Q: The target is a group-specific protein from Bacillus: MNTTQNMQKERIKEELIRFCKEGVYTDGFNAEFQEELIKNADKIADILISDECQVDMDNLKDEIEDAIRVYVLLR

The starting binder is an antibody Fv, numbered sequentially along each chain: VH: EVQLVESGGGLVQPGGSLRLSCAASGFTLSKDDMNWVRQAPGKGLEWVSWITSSRGYTYYADSVKGRFTISRDNAKNSLSLQMNSLRDEDTAVYYCARDLLGLYPTGKQVWGQGTTVTVSS VL: DIQMTQSPSSVSASVGDRVTITCRASQGISNDLAWYQQKPGKAPKFLIYAGKNLDSGVPSRFSGSGSGTDFTLTISSLQPEDFATYYCLQDYSTPLTFGGGTKVEIK

A model of the two together, with the target as the first chain:
């Protein structure tokens, strides 16, 4: 287990939850979708962490958005 | 004005290759999910491929997996579909489309006019 | 793969008629269904997302309903510009799959 990956994963989950609460990913404030994203933050973060490409921690808003789209299509 | 324009279609023999391009204007293509959708003559719509905005995650229909490659060229603000090992059943009009997903209120979905690929046996 | 079964394959109707088109998914897709209109020689036009929400600029005579496996597109009073082929699309999981289409033609 990689300590750096665990720290990145927790940071990604925290930012996802913050962005969701700020309405970033939910045009028109879809509360049900927002709660689904928050509930599944662990799975969404795993999509980013398990990817071969390094996560751009300075661009998390867009990195997480891509992972959300993947989560939606694979659920 | 937001617009997508496909090009690169034509006649090709089975086993041949073509590369389609989709030029974007009025927006930065790398900021949006992009899709290829095709329609065989007299038939319905078939989703072909998808690429996400930031990480460039790619997905393919089983019918084209291993033969087609979706990619972006940010310098040219364009999307490409490299098509190899073409078959008769790949004959279709090919559309590029922005933000095909319906989960977000989109108002931003854009389709090109299409480019025709004919694979002649 | 999720199969989308669209019915009817065609319908003949007159201006002013109510037209109902259905899509059935081979498994539950929540409300992750879109509707498209396509006229000959043109790209598809996006109408409805998430089963029921009209895209910007779509006339209010169009409505969508349903969830789970059964979805309906309704045109409450058919207009001359509505004669077209209509497709549903599930965007619940890959591969994205379209219904076979419903051609709405003049009676």

What is the site like?

A: It is mostly helical, with acidic D51, E63 and D66, hydrophobic I47, V70 and L73, and basic R69 and R75. Residues without a chain label are the target's. All structures and binding effects here are predicted, not measured.

Q: Consider heavy-chain D32H and light-chain N53K and T94G. Only the threonine has steady contacts, packing on L73 and hydrogen-bonding to it backbone to backbone. Does binding rise, fall or hold?

A: Predicted binding rises greatly, and this mutant becomes the parent. Glycine keeps the backbone bond, heavy-chain W47 and Y59 now reach L73, and the light-chain Y92 backbone bonds to R75. Removing a side chain may let its neighbors close in, though no edit is isolated.

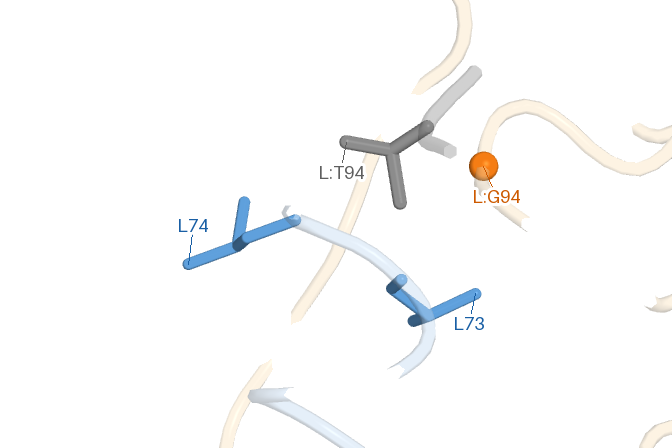
Light-chain T94G near L73 and L74, with the old side chain gray, the new orange and target residues blue. Each close-up shows one of several predicted models, with close polar atoms joined by dashes; some don't hold up in repeat predictions, and the text doesn't count them.

Q: How would heavy-chain Y57K with light-chain G94A and L96D change engagement? The tyrosine contacts I47, D51, D66 and V70; the glycine bonds to L73, which the leucine grazes.

A: Predicted engagement weakens sharply, with no reliable pose. Placing charges beside hydrophobic residues may be costly.

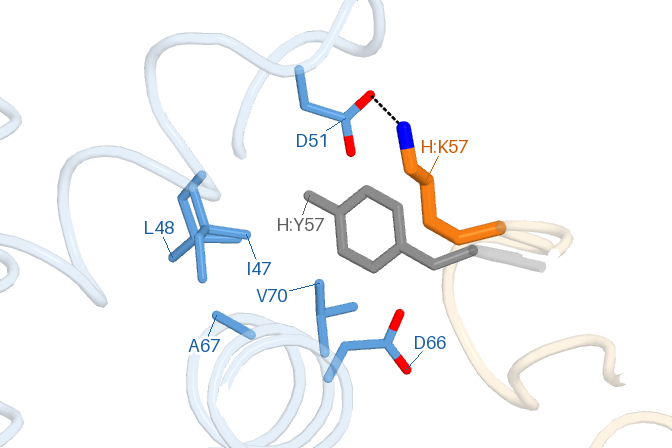
Heavy-chain Y57K near I47, D51 and V70.

Q: Would heavy-chain T52D and Y57D with light-chain S30G keep, gain or lose binding? The threonine hydrogen-bonds to D66, the tyrosine to I47 and D51, and the serine brushes E32.

A: It is likely to lose a great deal. The first aspartate sits near D66 and the second only grazes V70, suggesting repulsion and lost packing.

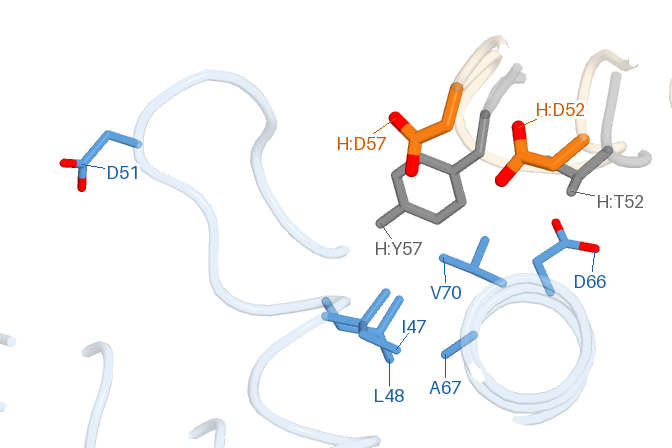
Heavy-chain Y57D and T52D near D51, D66 and V70.

Q: Consider heavy-chain W50Q and L101Y with light-chain Y92Q. Both heavy-chain residues pack against R69 and L73, and the light-chain tyrosine against R75. What happens to binding?

A: It is predicted to fall steeply. No dependable pose emerges, so contacts cannot explain why.

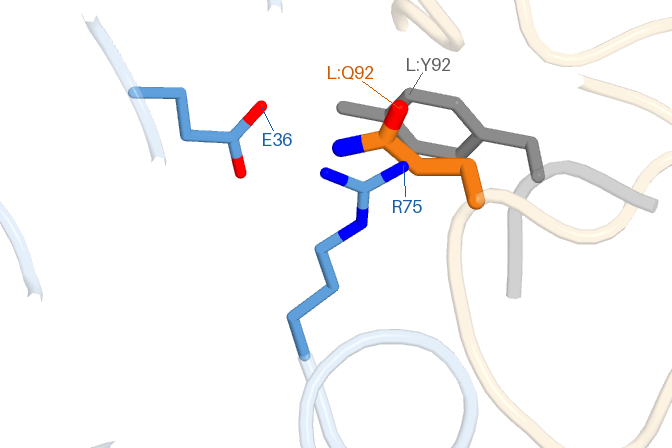
Light-chain Y92Q near E36 and R75.

Q: How would heavy-chain Y57F, D99E and Y104F change engagement? The first tyrosine bonds to I47 and D51, the aspartate lacks steady contacts, and the second tyrosine touches Y25, T26 and F33.

A: Modelled engagement is about unchanged, so the parent stays. Glutamate pairs with R69, and heavy-chain F104 packs against Y25, F29, E65, I68 and R69. Losing the first tyrosine's hydrogen bonds and the salt bridge from heavy-chain R55 to D51 may offset this.

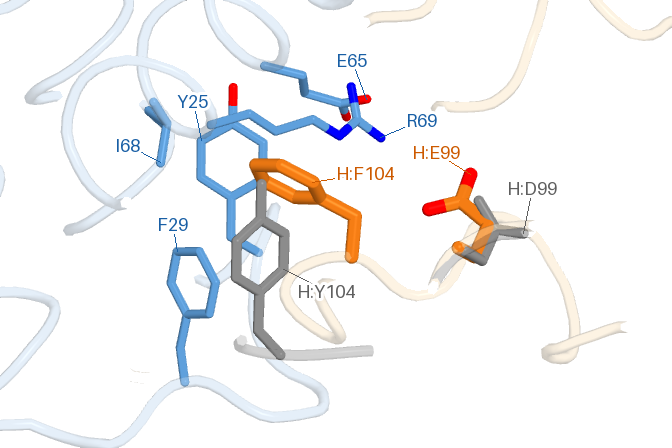
Heavy-chain Y104F and D99E near Y25, F29 and R69, with the old binder laid onto the new pose.

Q: Would heavy-chain T52S, Y57F and Y104F keep, gain or lose binding? This replaces the same tyrosines and the threonine bonded to D66.

A: It is likely to gain, and becomes the parent. Serine keeps the D66 bond, heavy-chain F57 covers I47, L48, D66 and V70, and heavy-chain F104 repeats its broader packing. Heavy-chain K31 pairs with D62, and heavy-chain S53 adds bonds to D66 and R69. The smaller serine may let its loop settle, but this mutant also differs from the previous one by retaining heavy-chain D99.

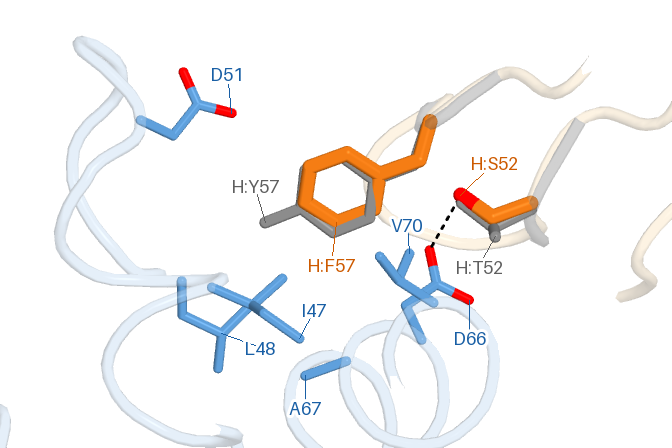
Heavy-chain Y57F and T52S near I47, L48, D66 and V70.

Q: Consider heavy-chain W50Y with light-chain Y92W and G94Y. The tryptophan spans R69, V70 and L73, the tyrosine holds R75, and the glycine bonds to L73. Does binding rise, fall or hold?

A: Predicted binding falls greatly. Heavy-chain Y50 reaches only L73, and light-chain W92 loses the R75 backbone bond. New packing by light-chain Y94 on L73 apparently cannot compensate.

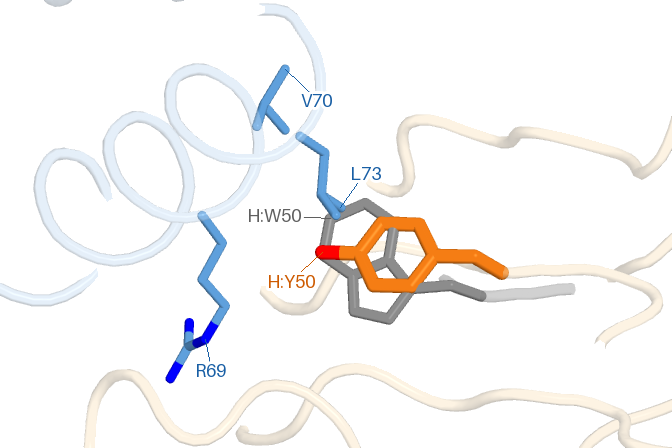
Heavy-chain W50Y near R69, V70 and L73.

Q: How would heavy-chain D33S and S54R with light-chain D91Y change engagement? The heavy-chain aspartate pairs with R69, the serine contacts D62, E63 and D66, and the light-chain aspartate grazes V72.

A: Computed engagement is about the same, and the parent stays. Arginine forms salt bridges with D56 and E63, perhaps balancing the lost bridge to R69.

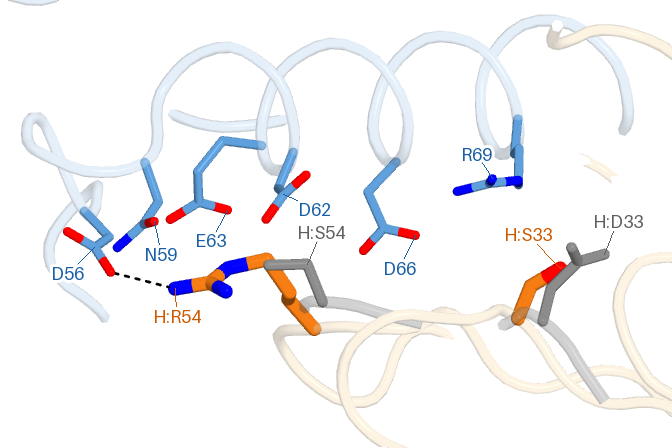
Heavy-chain S54R and D33S near D56, E63 and R69.

Q: Would heavy-chain D33Y and S54K with light-chain G94N keep, gain or lose binding? The old residues bond to R69, to E63 and D66, and to L73, respectively.

A: A large loss is expected. Lysine pairs with E63 but drops the D66 backbone bond, the R69 salt bridge disappears, and heavy-chain W50 leaves R69 and V70. The added bulk may displace the binder.

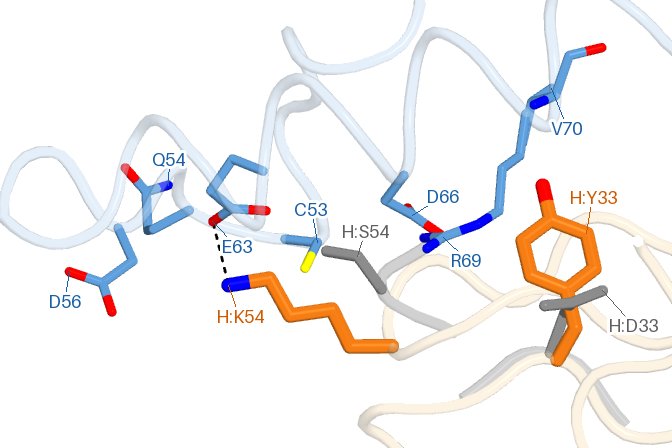
Heavy-chain S54K and D33Y near E63, R69 and V70, with the old binder laid onto the new pose.

Q: Consider heavy-chain R55K, L101Y and F104D. The arginine bridges D51 and E63, the leucine touches R69 and L73, and the phenylalanine covers the patch around F29. How does binding respond?

A: It is predicted to fall. Lysine keeps only the E63 bridge, tyrosine trades L73 for V72, and aspartate merely skims R69. A carboxylate probably suits that largely hydrophobic patch poorly.

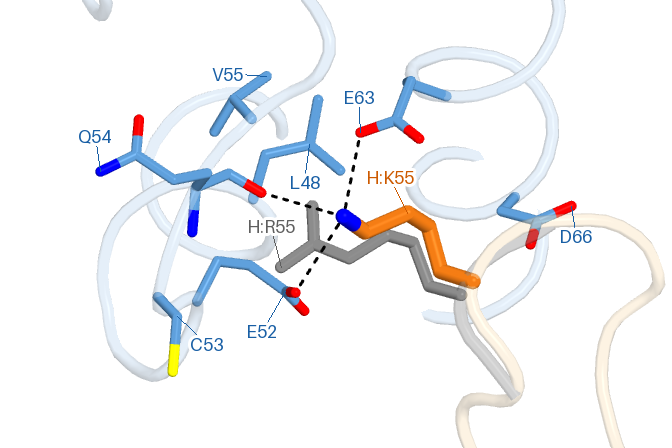
Heavy-chain R55K near Q54, E63 and D66.

Q: How would heavy-chain S54D and R55W with light-chain L96V change engagement? The serine bonds to E63 and D66, the arginine bridges D51 and E63, and the leucine grazes L73.

A: Modelled engagement weakens greatly. Aspartate sits near E63, and tryptophan packs on L48, D66 and A67 without salt bridges. This acidic stretch probably disfavors a more negative loop.

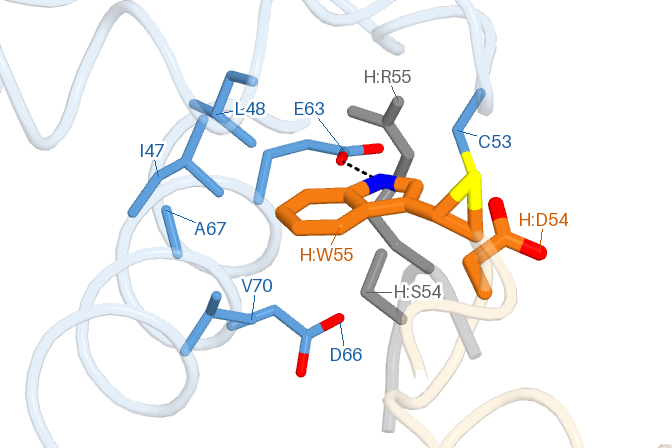
Heavy-chain R55W and S54D near L48, E63 and D66.

Q: Would heavy-chain D33T and F57H with light-chain G94N keep, gain or lose binding? The aspartate pairs with R69, the phenylalanine covers I47, L48, D66 and V70, and the glycine bonds to L73.

A: It is likely to lose heavily. Threonine forms no salt bridge and histidine retains only V70, losses that seem to outweigh asparagine's extra L73 contacts.

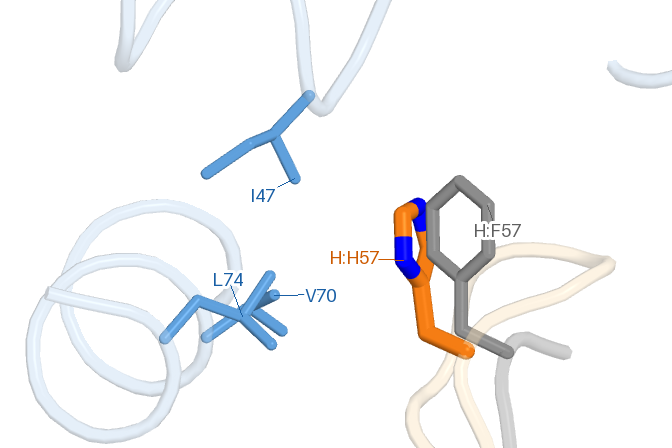
Heavy-chain F57H near I47, V70 and L74, with the old binder laid onto the new pose.

Q: Consider heavy-chain L101Y with light-chain Y92G and L96R. The heavy-chain leucine packs on R69 and L73, the tyrosine on R75, and the light-chain leucine grazes L73. Does binding rise, fall or hold?

A: Predicted binding falls. The new tyrosine bonds to R69 but leaves L73, glycine keeps only the R75 backbone bond, and arginine adds little contact. Reduced packing is a plausible cause.

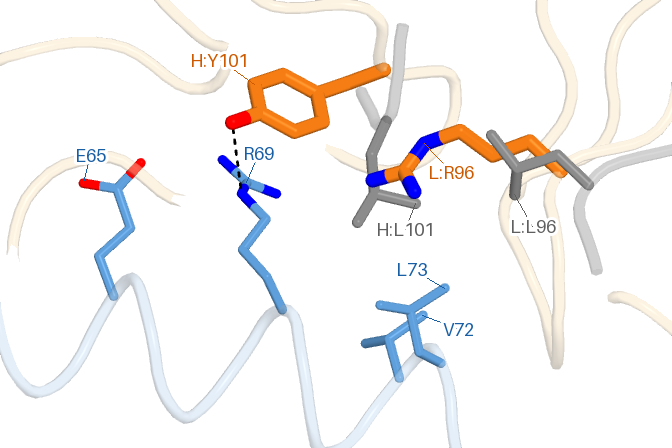
Heavy-chain L101Y and light-chain L96R near R69 and L73.

Q: How would heavy-chain W50R and S54N with light-chain G94L change engagement? The tryptophan spans R69, V70 and L73, the serine bonds to E63 and D66, and the glycine to L73.

A: Computed engagement is far weaker, with no trustworthy pose. Arginine might be repelled by R69, but that is conjecture.

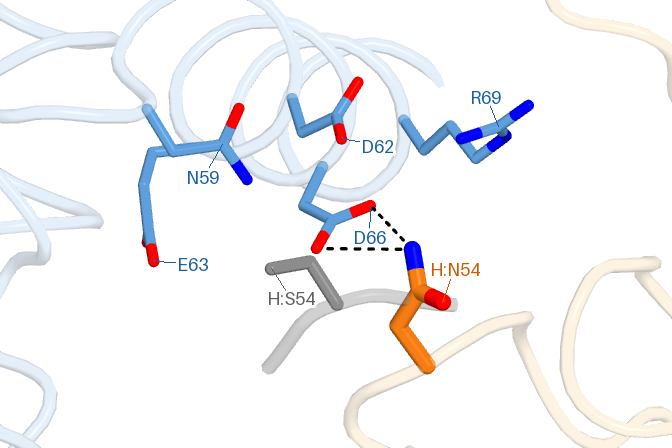
Heavy-chain S54N near D62, E63 and D66.

Q: Would heavy-chain K31E and W50Y with light-chain Y92K keep, gain or lose binding? The old lysine pairs with D62, the tryptophan covers R69, V70 and L73, and the tyrosine holds R75.

A: It is likely to lose binding. Glutamate finds no steady partner, heavy-chain Y50 touches only L73, and the new lysine lies against R75. Poorer charge matching and packing may both contribute.

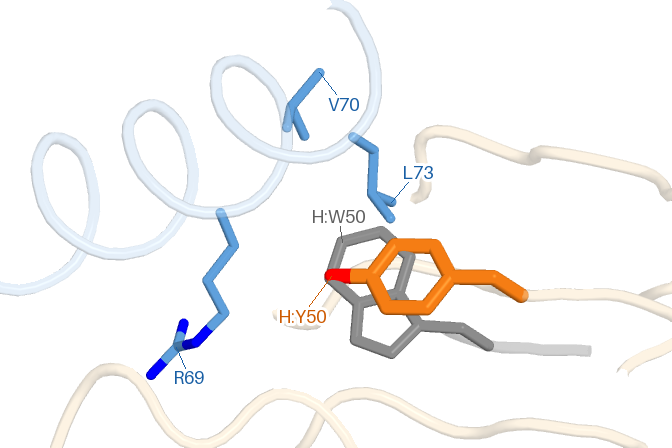
Heavy-chain W50Y beside R69, V70 and L73.

Q: Consider heavy-chain W50L, F57S and L103V. Both aromatics touch V70, among others, while the leucine contacts F29, F33, I68, R69 and V72. What happens to binding?

A: It is expected to fall. The new leucine reaches only L73, serine scarcely makes contact, and valine loses I68 and R69. Smaller side chains probably leave gaps.

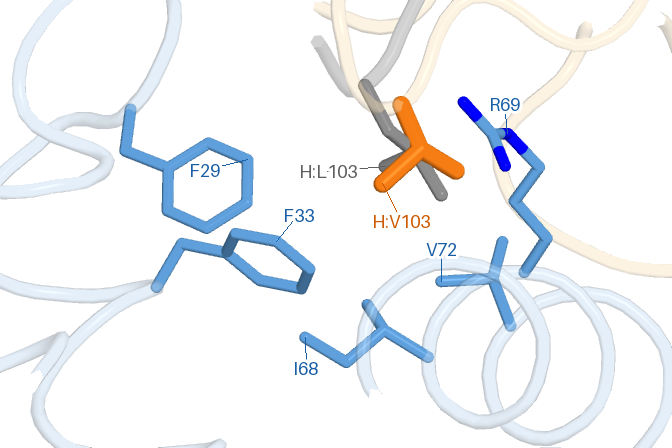
Heavy-chain L103V near F29, F33, I68 and V72.

Q: How would heavy-chain S52G with light-chain Y92P and S93Y change engagement? The heavy-chain serine bonds to D66, and both light-chain residues rest against R75.

A: Predicted engagement weakens sharply. The new tyrosine still packs on R75, but glycine loses the D66 bond and proline the R75 backbone bond. Both may also alter loop shape.

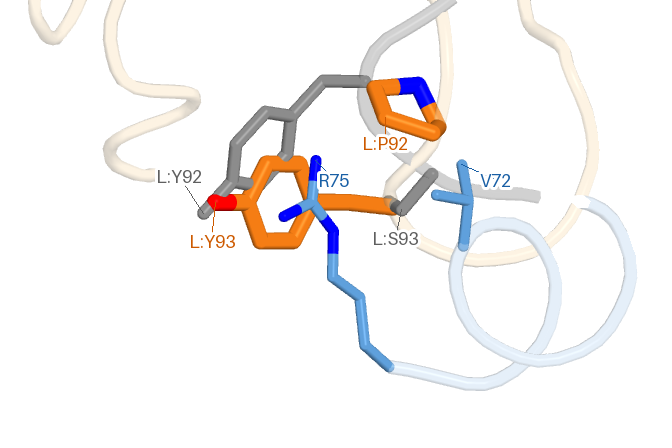
Light-chain Y92P and S93Y near V72 and R75.

Q: Would heavy-chain D33S, F57L and F104I keep, gain or lose binding? The aspartate pairs with R69, and the rings cover the patches around I47 and F29.

A: A large loss is likely. Serine gives up the salt bridge, leucine retains only V70, and isoleucine misses F29. Branched side chains may lack the reach of the rings.

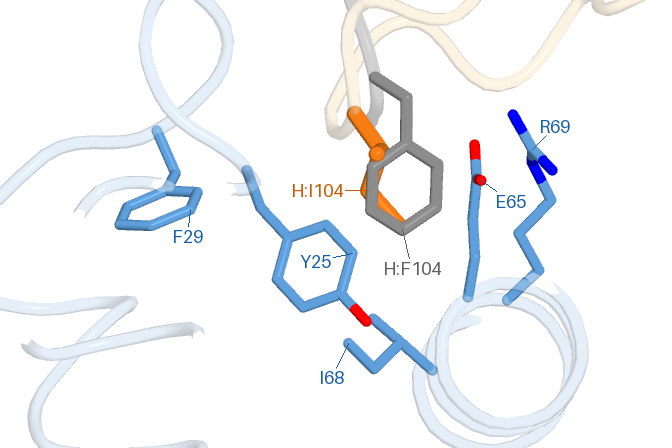
Heavy-chain F104I near Y25, F29 and I68.

Q: Which design is best overall?

A: The parent carrying heavy-chain D32H, T52S, Y57F and Y104F with light-chain N53K and T94G. It has a confidently modelled interface and is predicted to bind far better than the start.

Its sequence is: VH: EVQLVESGGGLVQPGGSLRLSCAASGFTLSKHDMNWVRQAPGKGLEWVSWISSSRGFTYYADSVKGRFTISRDNAKNSLSLQMNSLRDEDTAVYYCARDLLGLFPTGKQVWGQGTTVTVSS VL: DIQMTQSPSSVSASVGDRVTITCRASQGISNDLAWYQQKPGKAPKFLIYAGKKLDSGVPSRFSGSGSGTDFTLTISSLQPEDFATYYCLQDYSGPLTFGGGTKVEIK

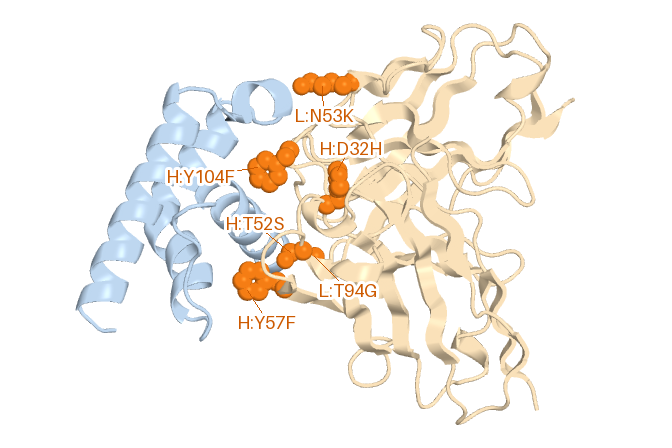
The final complex, with the target pale blue, the binder pale orange and side chains that differ from the start as orange spheres.

Q: What does this target want from a binder?

A: Because the edits come in groups, each preference is an inference. Facing D51, D62, E63 and D66, the predictions favor small hydrogen-bonding side chains at heavy-chain 52 to 54, with positive charges at heavy-chain 31 and 55. Aspartate at heavy-chain 33 complements R69, although losing it seems tolerable when other salt bridges form.

For packing, they favor tryptophan at heavy-chain 50, phenylalanine at heavy-chain 57 and 104, and leucine at heavy-chain 101 and 103. Near L73 and R75, they favor tyrosine at light-chain 92 and glycine at light-chain 94.

They disfavor acidic residues facing the acidic stretch, smaller or charged replacements for the packing residues, and added bulk at light-chain 94.